Student: The target is a hemerythrin domain-containing protein from Streptomyces armeniacus, and the binder is a 91-residue minibinder.

Target sequence: MSGVRSVSRGAKGDTRQADIELLERVDALPRGDSSRRAYADAATVELVCHSVLETTYLHPAVRARVADADTIVARGADAHARIEALLEEWESRALDDPGFDRILDQLLQKVRRRLANQEEHLFHRLRNAYPAGTLNELGTAIRQARKQCMAQAYPSTPDVPAAPGLPASDDGLVSRTLTLFTELRPVRAERGRMS

Starting design: MKLSKEEIEKEIEKYEKKIKKGLKKVKNKKNLKELAKYLKKELKKIKNPELRKEIIKKIVLLLRRAGRKNKKLKKEYYEAIIEFIAFSREE

Backbone model:
């Protein structure tokens, strides 16, 4: 989730993100390779984290100063909802199910499109509405919040986790990741720096 | 006020029934906003932090399940879920 760390830099640099890299890693591994599940789970956690942090940190900033904020926020919410629906279907598919790769392709397409839309609309508006220093502070807060989420989900290793450390549940990984955010305390800098 | 594990679980079940009953009445965006407002009011009455957190988790899960069943209000359910996540992160 480097999108907000690069809000002041985001449109200039490499568009690759941790969630896209994880999806691409799943895509690159041979069909049937058991490690594909671990990378798919990590990608799911990253994608859900991305959606929550954008909505809880970036959308309020857009609403505070951007005239067409409702359009920007609605577009983001729609993209997040569509991606999460795919992630739910994806986690229910066995690795040898052709649907697993079909959904992976759809996820890659939608996540890349979401990134492009963010750069063209969300980040563009934020750069015009806020000083660079303010955007850098916002990016730092988001990066810290993402680090908390990933540390809670993968407390022992970030490289190739066998499974997330999230509590066992009848609900899927998407739901468990969402509820993780109800337990994480916001960093005070995250809450006070935007106003 | 400290509650035993069993007391917390019993209270969670009580709130789950209230949430499910409220969700059955949601027909449009206005109904969903009214339910969210009601649930926030109920959450503010809960003094036990552990219980409050568990109830919020249940709300998030049930809203998510309801949103999967209702393509017409899918975006609105997503927004409500995030609203409760944001609510849980306020101090």
């Amino acid at each position: 989730m480097s999108g907000v760390r690069s809000v002041s830099r985001g449109a200039k640099g490499d568009t690759r993100q941790a969630d896209i890299e994880l999806l691409e890693r799943v895509d690159a591994l041979p069909r049937g390779d058991s490690s594909r599940r671990a990378y798919a789970d990590a990608a799911t956690v990253e994608l859900v984290c991305h959606s929550v942090l954008e909505t809880t940190y970036l959308h309020p900033a857009v609403r505070a100063r951007v005239a067409d904020a409702d359009t920007i926020v609605a577009r983001g919410a729609d993209a997040h909802a569509r991606i999460e629906a795919l992630l739910e279907e994806w986690e229910s598919r066995a690795l040898d199910d052709p649907g697993f790769d079909r959904i992976l392709d759809q996820l890659l397409q939608k996540v890349r499109r979401r990134l492009a839309n963010q750069e063209e609309h969300l980040f563009h508006r934020l750069r015009n509405a806020y000083p660079a220093g303010t955007l850098n502070e916002l990016g730092t807060a988001i990066r810290q919040a993402r680090k908390q989420c990933m540390a809670q989900a993968y407390p022992s290793t970030p490289d190739v986790p066998a499974a997330p450390g999230l509590p066992a549940s009848d609900d899927g990984l998407v739901s468990r990741t969402l509820t993780l955010f109800t337990e994480l305390r916001p960093v005070r800098a995250e809450r006070g720096r935007m106003s | 006020m400290k509650l035993s594990k069993e007391e917390i679980e019993k209270e969670i079940e009580k709130y789950e029934k209230k949430i499910k009953k409220g969700l059955k009445k949601v027909k449009n965006k206005k109904n969903l906003k009214e339910l969210a407002k009601y649930l926030k009011k109920e959450l503010k009455k809960i003094k036990n932090p552990e219980l409050r957190k568990e109830i919020i988790k249940k709300i998030v899960l049930l809203l998510r399940r309801a949103g999967r069943k209702n393509k017409k209000l899918k975006k609105e359910y997503y927004e409500a879920i995030i609203e409760f996540i944001a609510f849980s992160r306020e101090e």

How does the starting design sit on the target?

Tutor: The prediction cannot place it with any certainty. Every structure here, and every gain, loss or tie, is a computational estimate rather than a measurement.

Student: The first step puts lysine in place of Arg65, in the binder's third helix. Does that loosen its hold?

Tutor: Yes, the predicted hold is reduced. Neither version has a dependable placement, so contacts cannot say why.

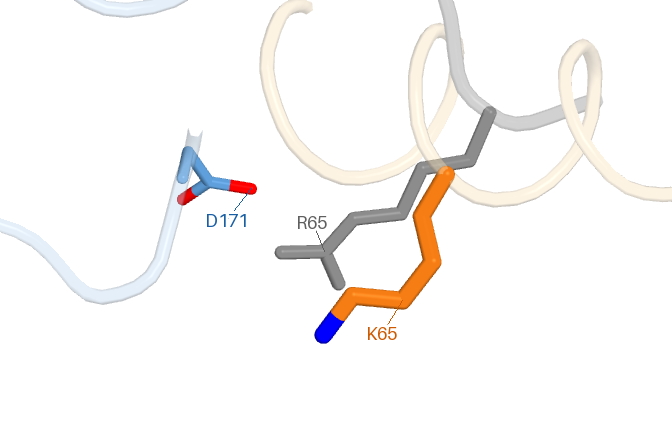
Lysine in place of Arg65 near target Asp171, with the old side chain gray, the new one orange and target residues blue. Only one of the repeated predictions is pictured each time, with dashes for its possible hydrogen bonds; the text follows the consensus of the predictions, so the two can differ.

Student: Does arginine in place of Lys57, in the same helix, improve on the start?

Tutor: No, predicted affinity drops. The charge is preserved, but the binder's position remains uncertain and the cause unknown.

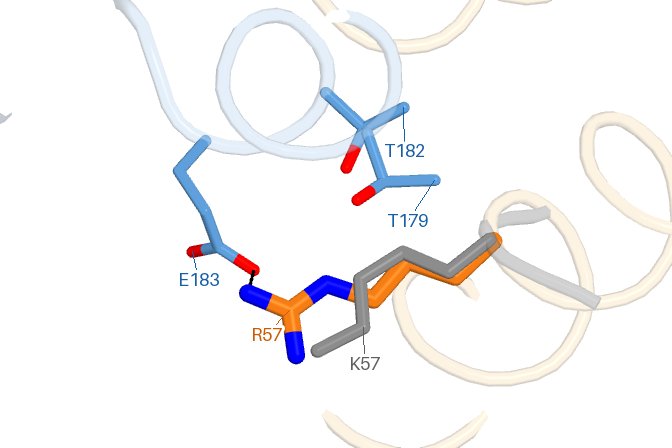
Arginine in place of Lys57, with target Thr179, Thr182 and Glu183.

Student: Good or bad for binding: phenylalanine in place of Leu61, also in that helix?

Tutor: Bad, by the prediction, and again there are no reliable contacts to interpret. The starting design stays.

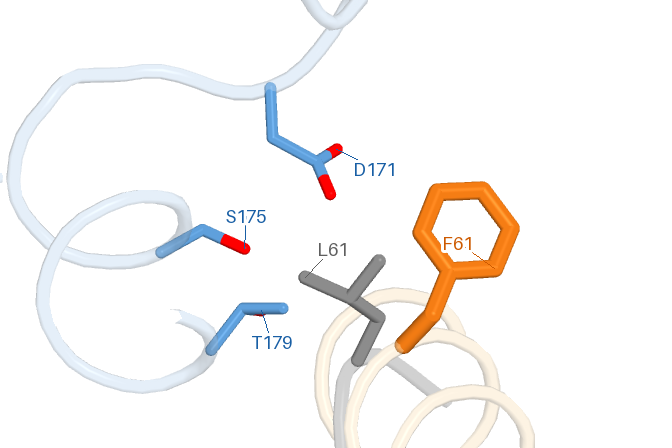
Phenylalanine in place of Leu61, with target Asp171, Ser175 and Thr179.

Student: Which way does binding move with asparagine in place of Arg64, one turn along?

Tutor: Upward: predicted binding improves, and this becomes the best design so far. The binder now has a definite position, with Asn64 hydrogen bonding to target Glu84, Glu88 and Ser175. An amide can both donate and accept hydrogen bonds, which may help it settle here.

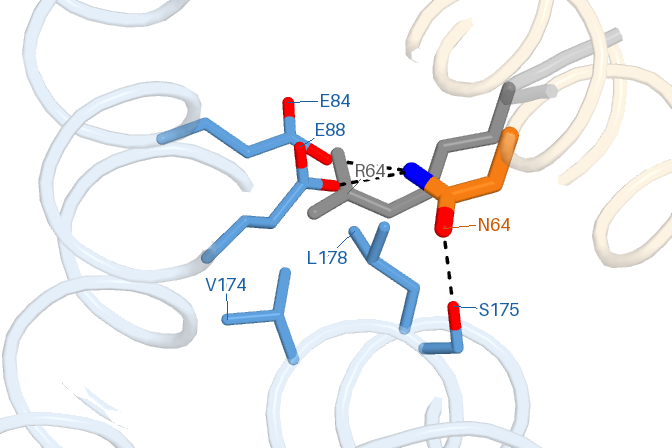
Asparagine in place of Arg64, with target Glu84, Glu88 and Ser175.

Student: Lys74, in the binder's fourth helix, forms a salt bridge with target Glu88. Does leucine in its place undermine the best design so far?

Tutor: No, it is predicted to build on it, and the edit is kept. Leu74 rests against target Ala81. Binder Lys57 also gains contact with target Thr179, Arg68 with Ala85, and Tyr78 hydrogen bonds to Thr55. Alanines leave a shallow nonpolar surface, and covering it may be worth more than the salt bridge.

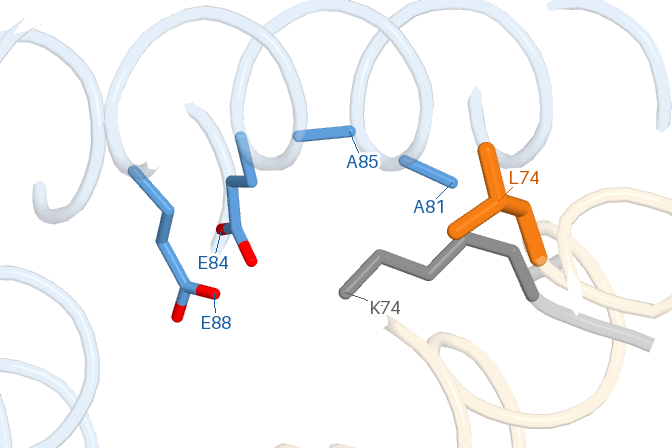
Leucine in place of Lys74, with target Ala81, Ala85 and Glu88.

Student: Does valine in place of Leu74, on target Ala81, weaken the hold?

Tutor: Yes, the predicted hold is much weaker, and the placement becomes uncertain. Valine is shorter and less suited to helices, so being nonpolar is apparently not enough.

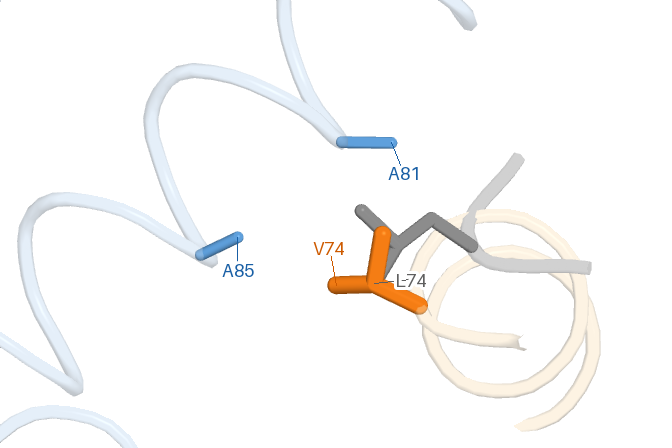
Valine in place of Leu74, with target Ala81 and Ala85.

Student: Does glutamate in place of that same leucine improve affinity?

Tutor: No, predicted affinity drops sharply, and again the binder has no settled position. A carboxylate probably suits the alanine surface poorly, especially with target glutamates nearby. Leu74 stays.

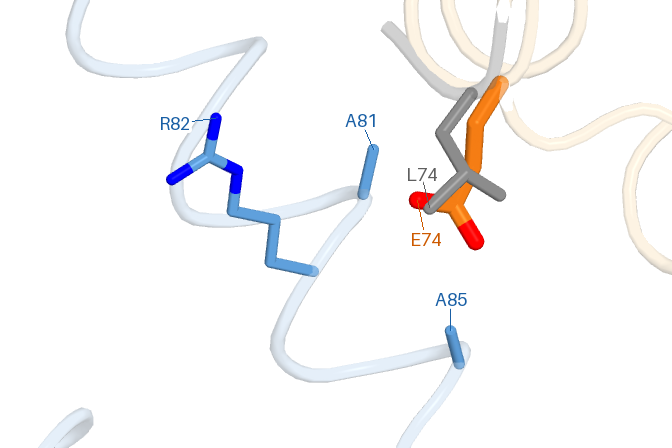
Glutamate in place of Leu74, with target Ala81, Arg82 and Ala85.

Student: Binder Leu61 now lies against target Asp171, Ser175 and Thr179. Is phenylalanine in its place good or bad in this setting?

Tutor: Very bad, in the prediction. The defined placement is lost, perhaps because the rigid ring is too bulky for this spot.

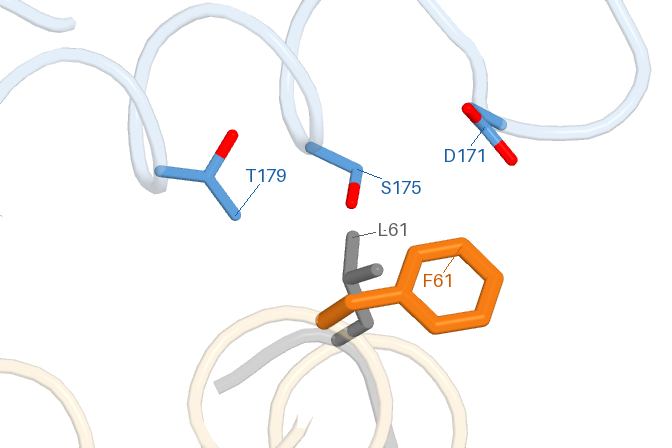
Phenylalanine in place of Leu61, with target Asp171, Ser175 and Thr179.

Student: Ser88, late in the binder's fourth helix, touches target Thr182. Which way does aspartate in its place move binding?

Tutor: Steeply downward, by the prediction, with no trustworthy placement left. A close contact that tolerates a small neutral residue may not tolerate a charge that needs water around it. Ser88 stays.

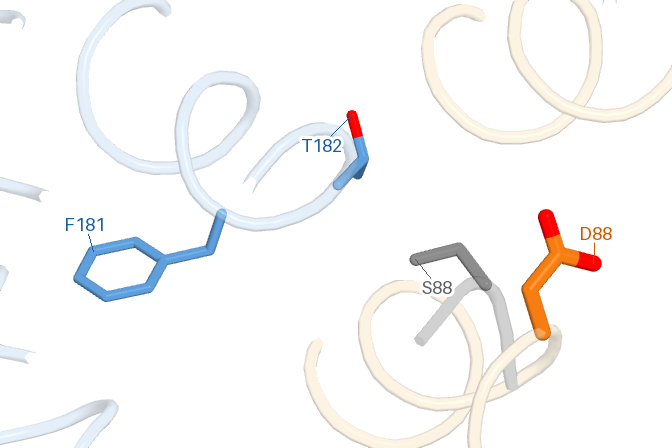
Aspartate in place of Ser88, laid onto the earlier design's pose, with target Phe181 and Thr182.

Student: The next step pairs isoleucine in place of Leu61, which touches target Asp171, Ser175 and Thr179, with arginine in place of Ile82, which touches target Val52 and Thr55. Do they undermine the best design so far?

Tutor: No, they bring a large predicted gain, and both carry forward. Ile61 keeps Asp171 and Thr179. Arg82, in the fourth helix, still lies against Thr55 and adds a hydrogen bond to target Ser51 and a salt bridge with Glu84. Binder Ile85 picks up Val52, while Tyr78 loses its hydrogen bonds to Ser51 and Thr55, and Glu79 leaves target Ala77. Arginine's reach and charge plausibly suit this polar patch, but neither edit can be credited alone.

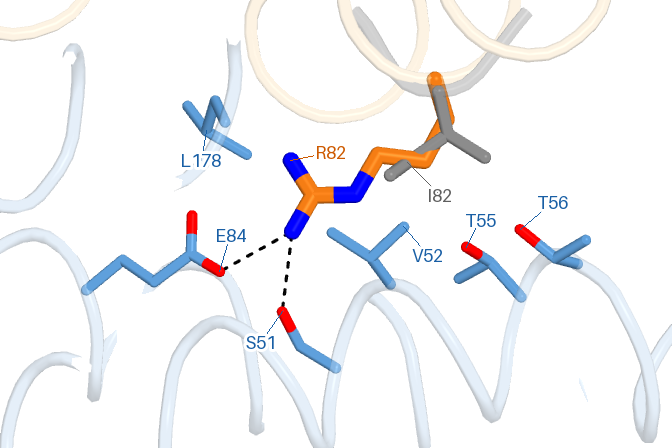
Arginine in place of Ile82, with target Ser51, Val52, Thr55 and Glu84.

Student: Arg89, near the binder's end, touches target Thr56 and hydrogen bonds to Tyr57. Does methionine in its place reduce the hold?

Tutor: Yes, the predicted hold is greatly reduced. Met89 keeps Thr56 but loses the hydrogen bond, and binder Val60 comes off target Thr179. Length without a polar tip seems insufficient.

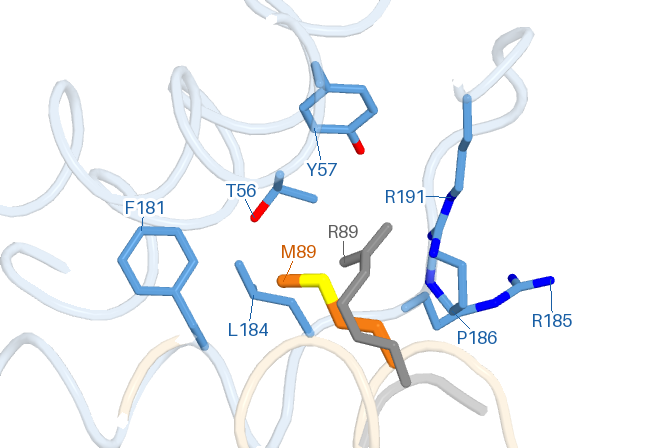
Methionine in place of Arg89, with target Thr56 and Tyr57.

Student: Tyr78, in the binder's fourth helix, covers target Ala77, His80, Ala81 and Glu84. Does alanine in its place improve affinity?

Tutor: No, predicted affinity falls. Ala78 reaches only Ala81, and binder Ser88 loses a hydrogen bond to the backbone of target Thr182. The ring's broad coverage is probably what is missed.

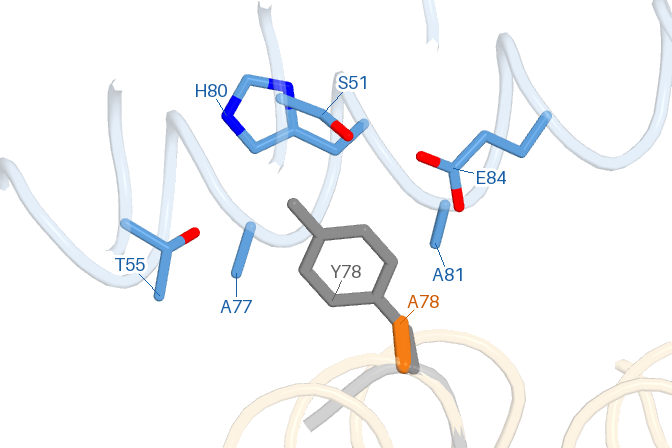
Alanine in place of Tyr78, with target Ala77, His80, Ala81 and Glu84.

Student: Binder Asn64 now hydrogen bonds to target Glu88 and Ser175. Good or bad: arginine back in its place?

Tutor: Neither, as predicted binding is about the same, so Asn64 stays. Arg64 forms salt bridges with Glu84 and Glu88, hydrogen bonds to the Glu84 backbone and touches Val174. Asparagine's earlier advantage evidently depends on the rest of the binder; here either polar residue serves.

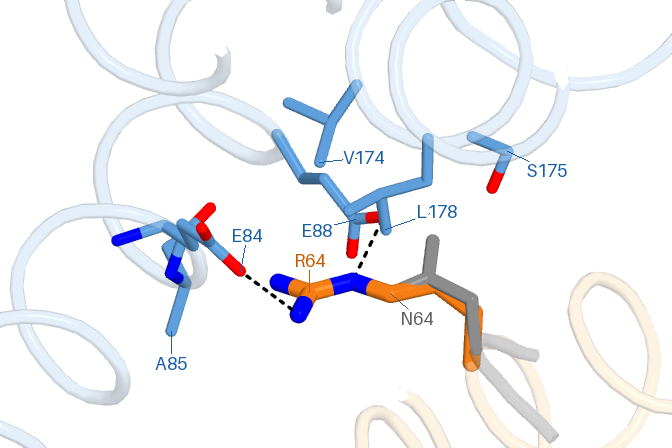
Arginine in place of Asn64, with target Glu84, Glu88, Val174 and Ser175.

Student: Ile81, in the binder's fourth helix, sits against target Leu178. Which way does lysine in its place move binding?

Tutor: Downward in the prediction. Lys81 makes a salt bridge with target Glu84 but leaves Leu178. Binder Ile85 shifts from Val52 to Leu178, and Ser88 loses its bond to the Thr182 backbone. The new charge pair seems not to repay the disturbed nonpolar contacts.

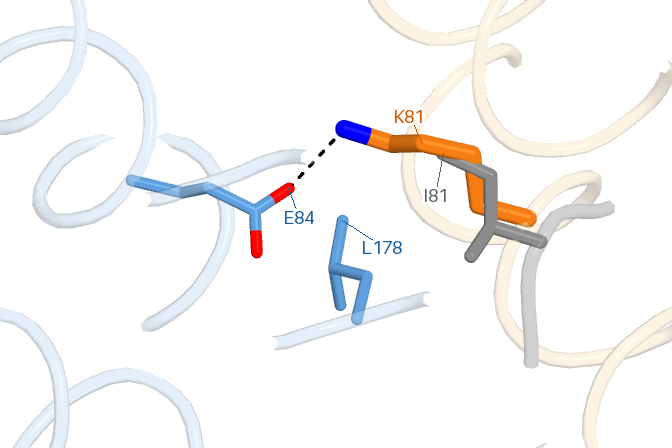
Lysine in place of Ile81, with target Glu84 and Leu178.

Student: Val60, in the binder's third helix, touches target Leu178 and Thr179. Does isoleucine in its place undermine the best design so far?

Tutor: No, it builds on it in the prediction, and is kept. Ile60 touches the same residues, perhaps filling the space more fully with the same branching near the backbone. Binder Lys53 gains a salt bridge with target Glu183, although Ile56 leaves Thr182, Ile85 leaves Phe181, and Ser88 loses its backbone hydrogen bond to Thr182.

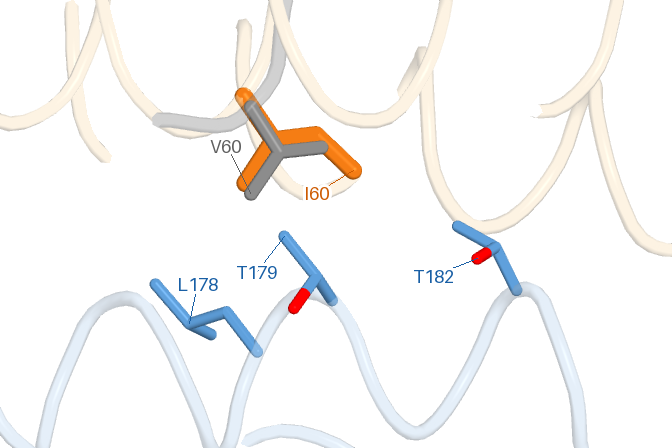
Isoleucine in place of Val60, with target Leu178, Thr179 and Thr182.

Student: Binder Arg82 engages target Ser51, Thr55 and Glu84. Does phenylalanine in its place loosen the hold?

Tutor: Yes, the predicted hold is far weaker. Phe82 touches Ser51, Val52 and Thr55 but makes neither the hydrogen bond nor the salt bridge. Binder Lys57, Leu74 and Lys75 also lose contacts. This suggests that arginine's polar interactions matter more here than bulk.

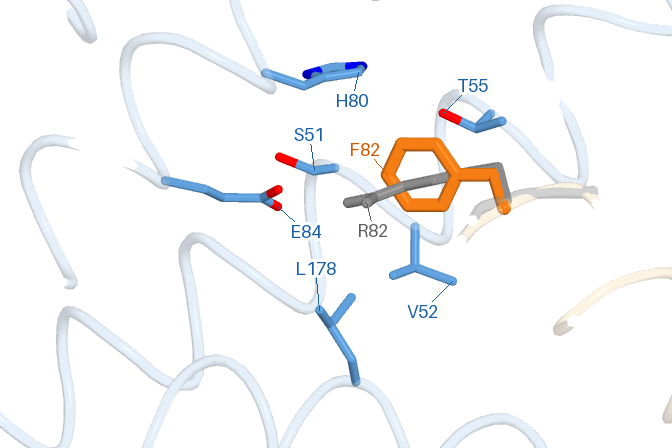
Phenylalanine in place of Arg82, with target Ser51, Val52, Thr55 and Glu84.

Student: Binder Arg89 now hydrogen bonds to the backbone of target Phe181 and Leu184. Does methionine in its place improve affinity in this setting?

Tutor: No, predicted affinity drops steeply. Met89 touches Thr56 and Leu184, but its side chain cannot donate hydrogen bonds. Binder Ser88 regains its bond to Thr182, while Lys57 leaves target Glu183 and Leu74 leaves Ala85. Both methionine variants point to a need for a donor here.

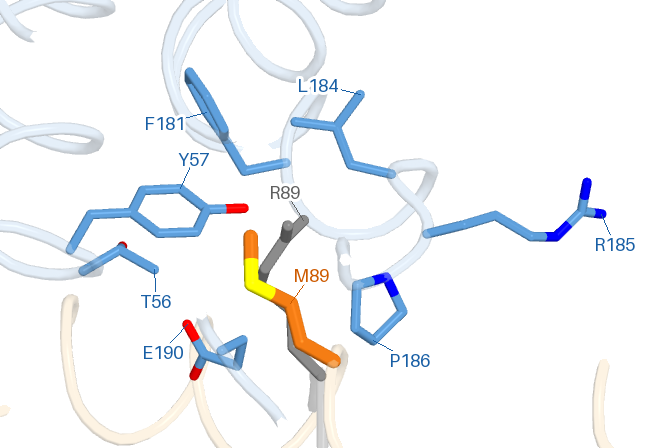
Methionine in place of Arg89, with target Thr56, Phe181 and Leu184.

Student: In the binder's third helix, Lys53 pairs with target Glu183, and Ile60 sits on target Leu178 and Thr179. Good or bad: proline in place of Lys53 together with leucine in place of Ile60?

Tutor: Bad, as predicted, so neither is kept. Pro53 gives up the salt bridge and only grazes Thr182, while Leu60 just brushes Leu178, Thr179 and Thr182. Binder Ile56 gains Thr182, but Lys75 leaves target Asp78 and Arg89 loses its bond to Leu184. The lost charge, proline's effect on the helix or leucine's different shape could each be responsible.

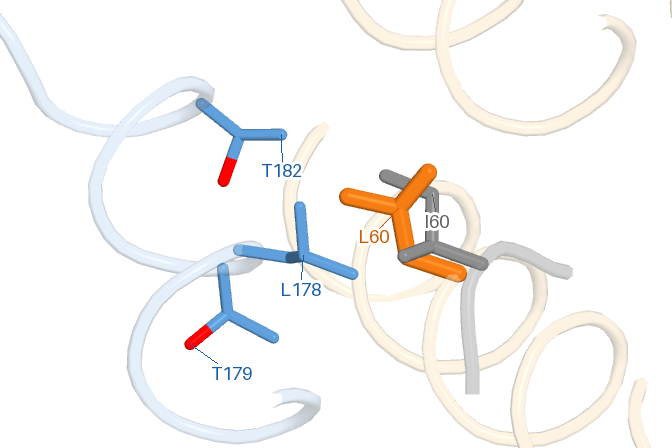
Leucine in place of Ile60, with target Leu178, Thr179 and Thr182.

Student: Which design is best overall?

Tutor: The one carrying Ile60, Ile61, Asn64, Leu74 and Arg82. It is predicted to bind far better than the start, through a well-defined interface.

Final design: MKLSKEEIEKEIEKYEKKIKKGLKKVKNKKNLKELAKYLKKELKKIKNPELRKEIIKKIIILLNRAGRKNKKLLKEYYEAIREFIAFSREE

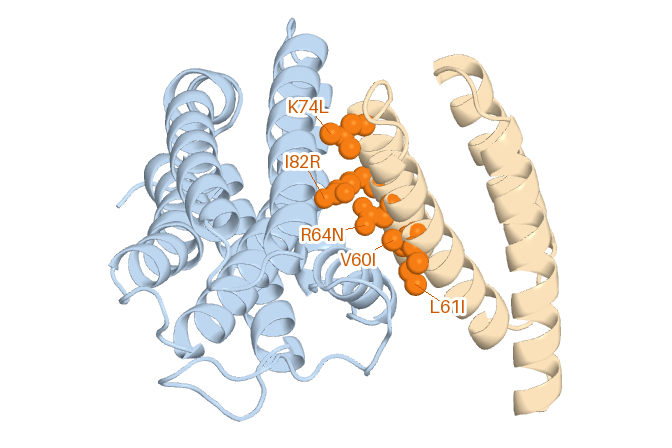
The whole final complex, with the target pale blue, the binder pale orange and side chains that differ from the start as orange spheres.

Student: What does this target want from a binder?

Tutor: The predictions favor a helix pair with close-fitting nonpolar contacts and well-placed polar ones. On the nonpolar side, binder Ile60 and Ile81 meet target Leu178, Ile61 meets Thr179, Leu74 covers Ala81 and Ala85, and Tyr78 spreads from Ala77 to Glu84.

On the polar side, they favor arginine at binder position 82 for target Ser51 and Glu84, arginine at 89 for the backbone of Phe181 and Leu184, and asparagine or arginine at 64 for Glu88. Binder Lys53 and Lys57 pair with target Glu183, Arg65 with Asp171, and Arg68 with Glu88, though the steps do not isolate the worth of those bridges.

They disfavor phenylalanine at binder position 61, valine or a charge at 74, alanine at 78, lysine at 81, aspartate in place of the small Ser88, and nonpolar substitutes for Arg82 or Arg89. A salt bridge alone is no guarantee: at 74 and 81, the predictions prefer a nonpolar side chain that fits.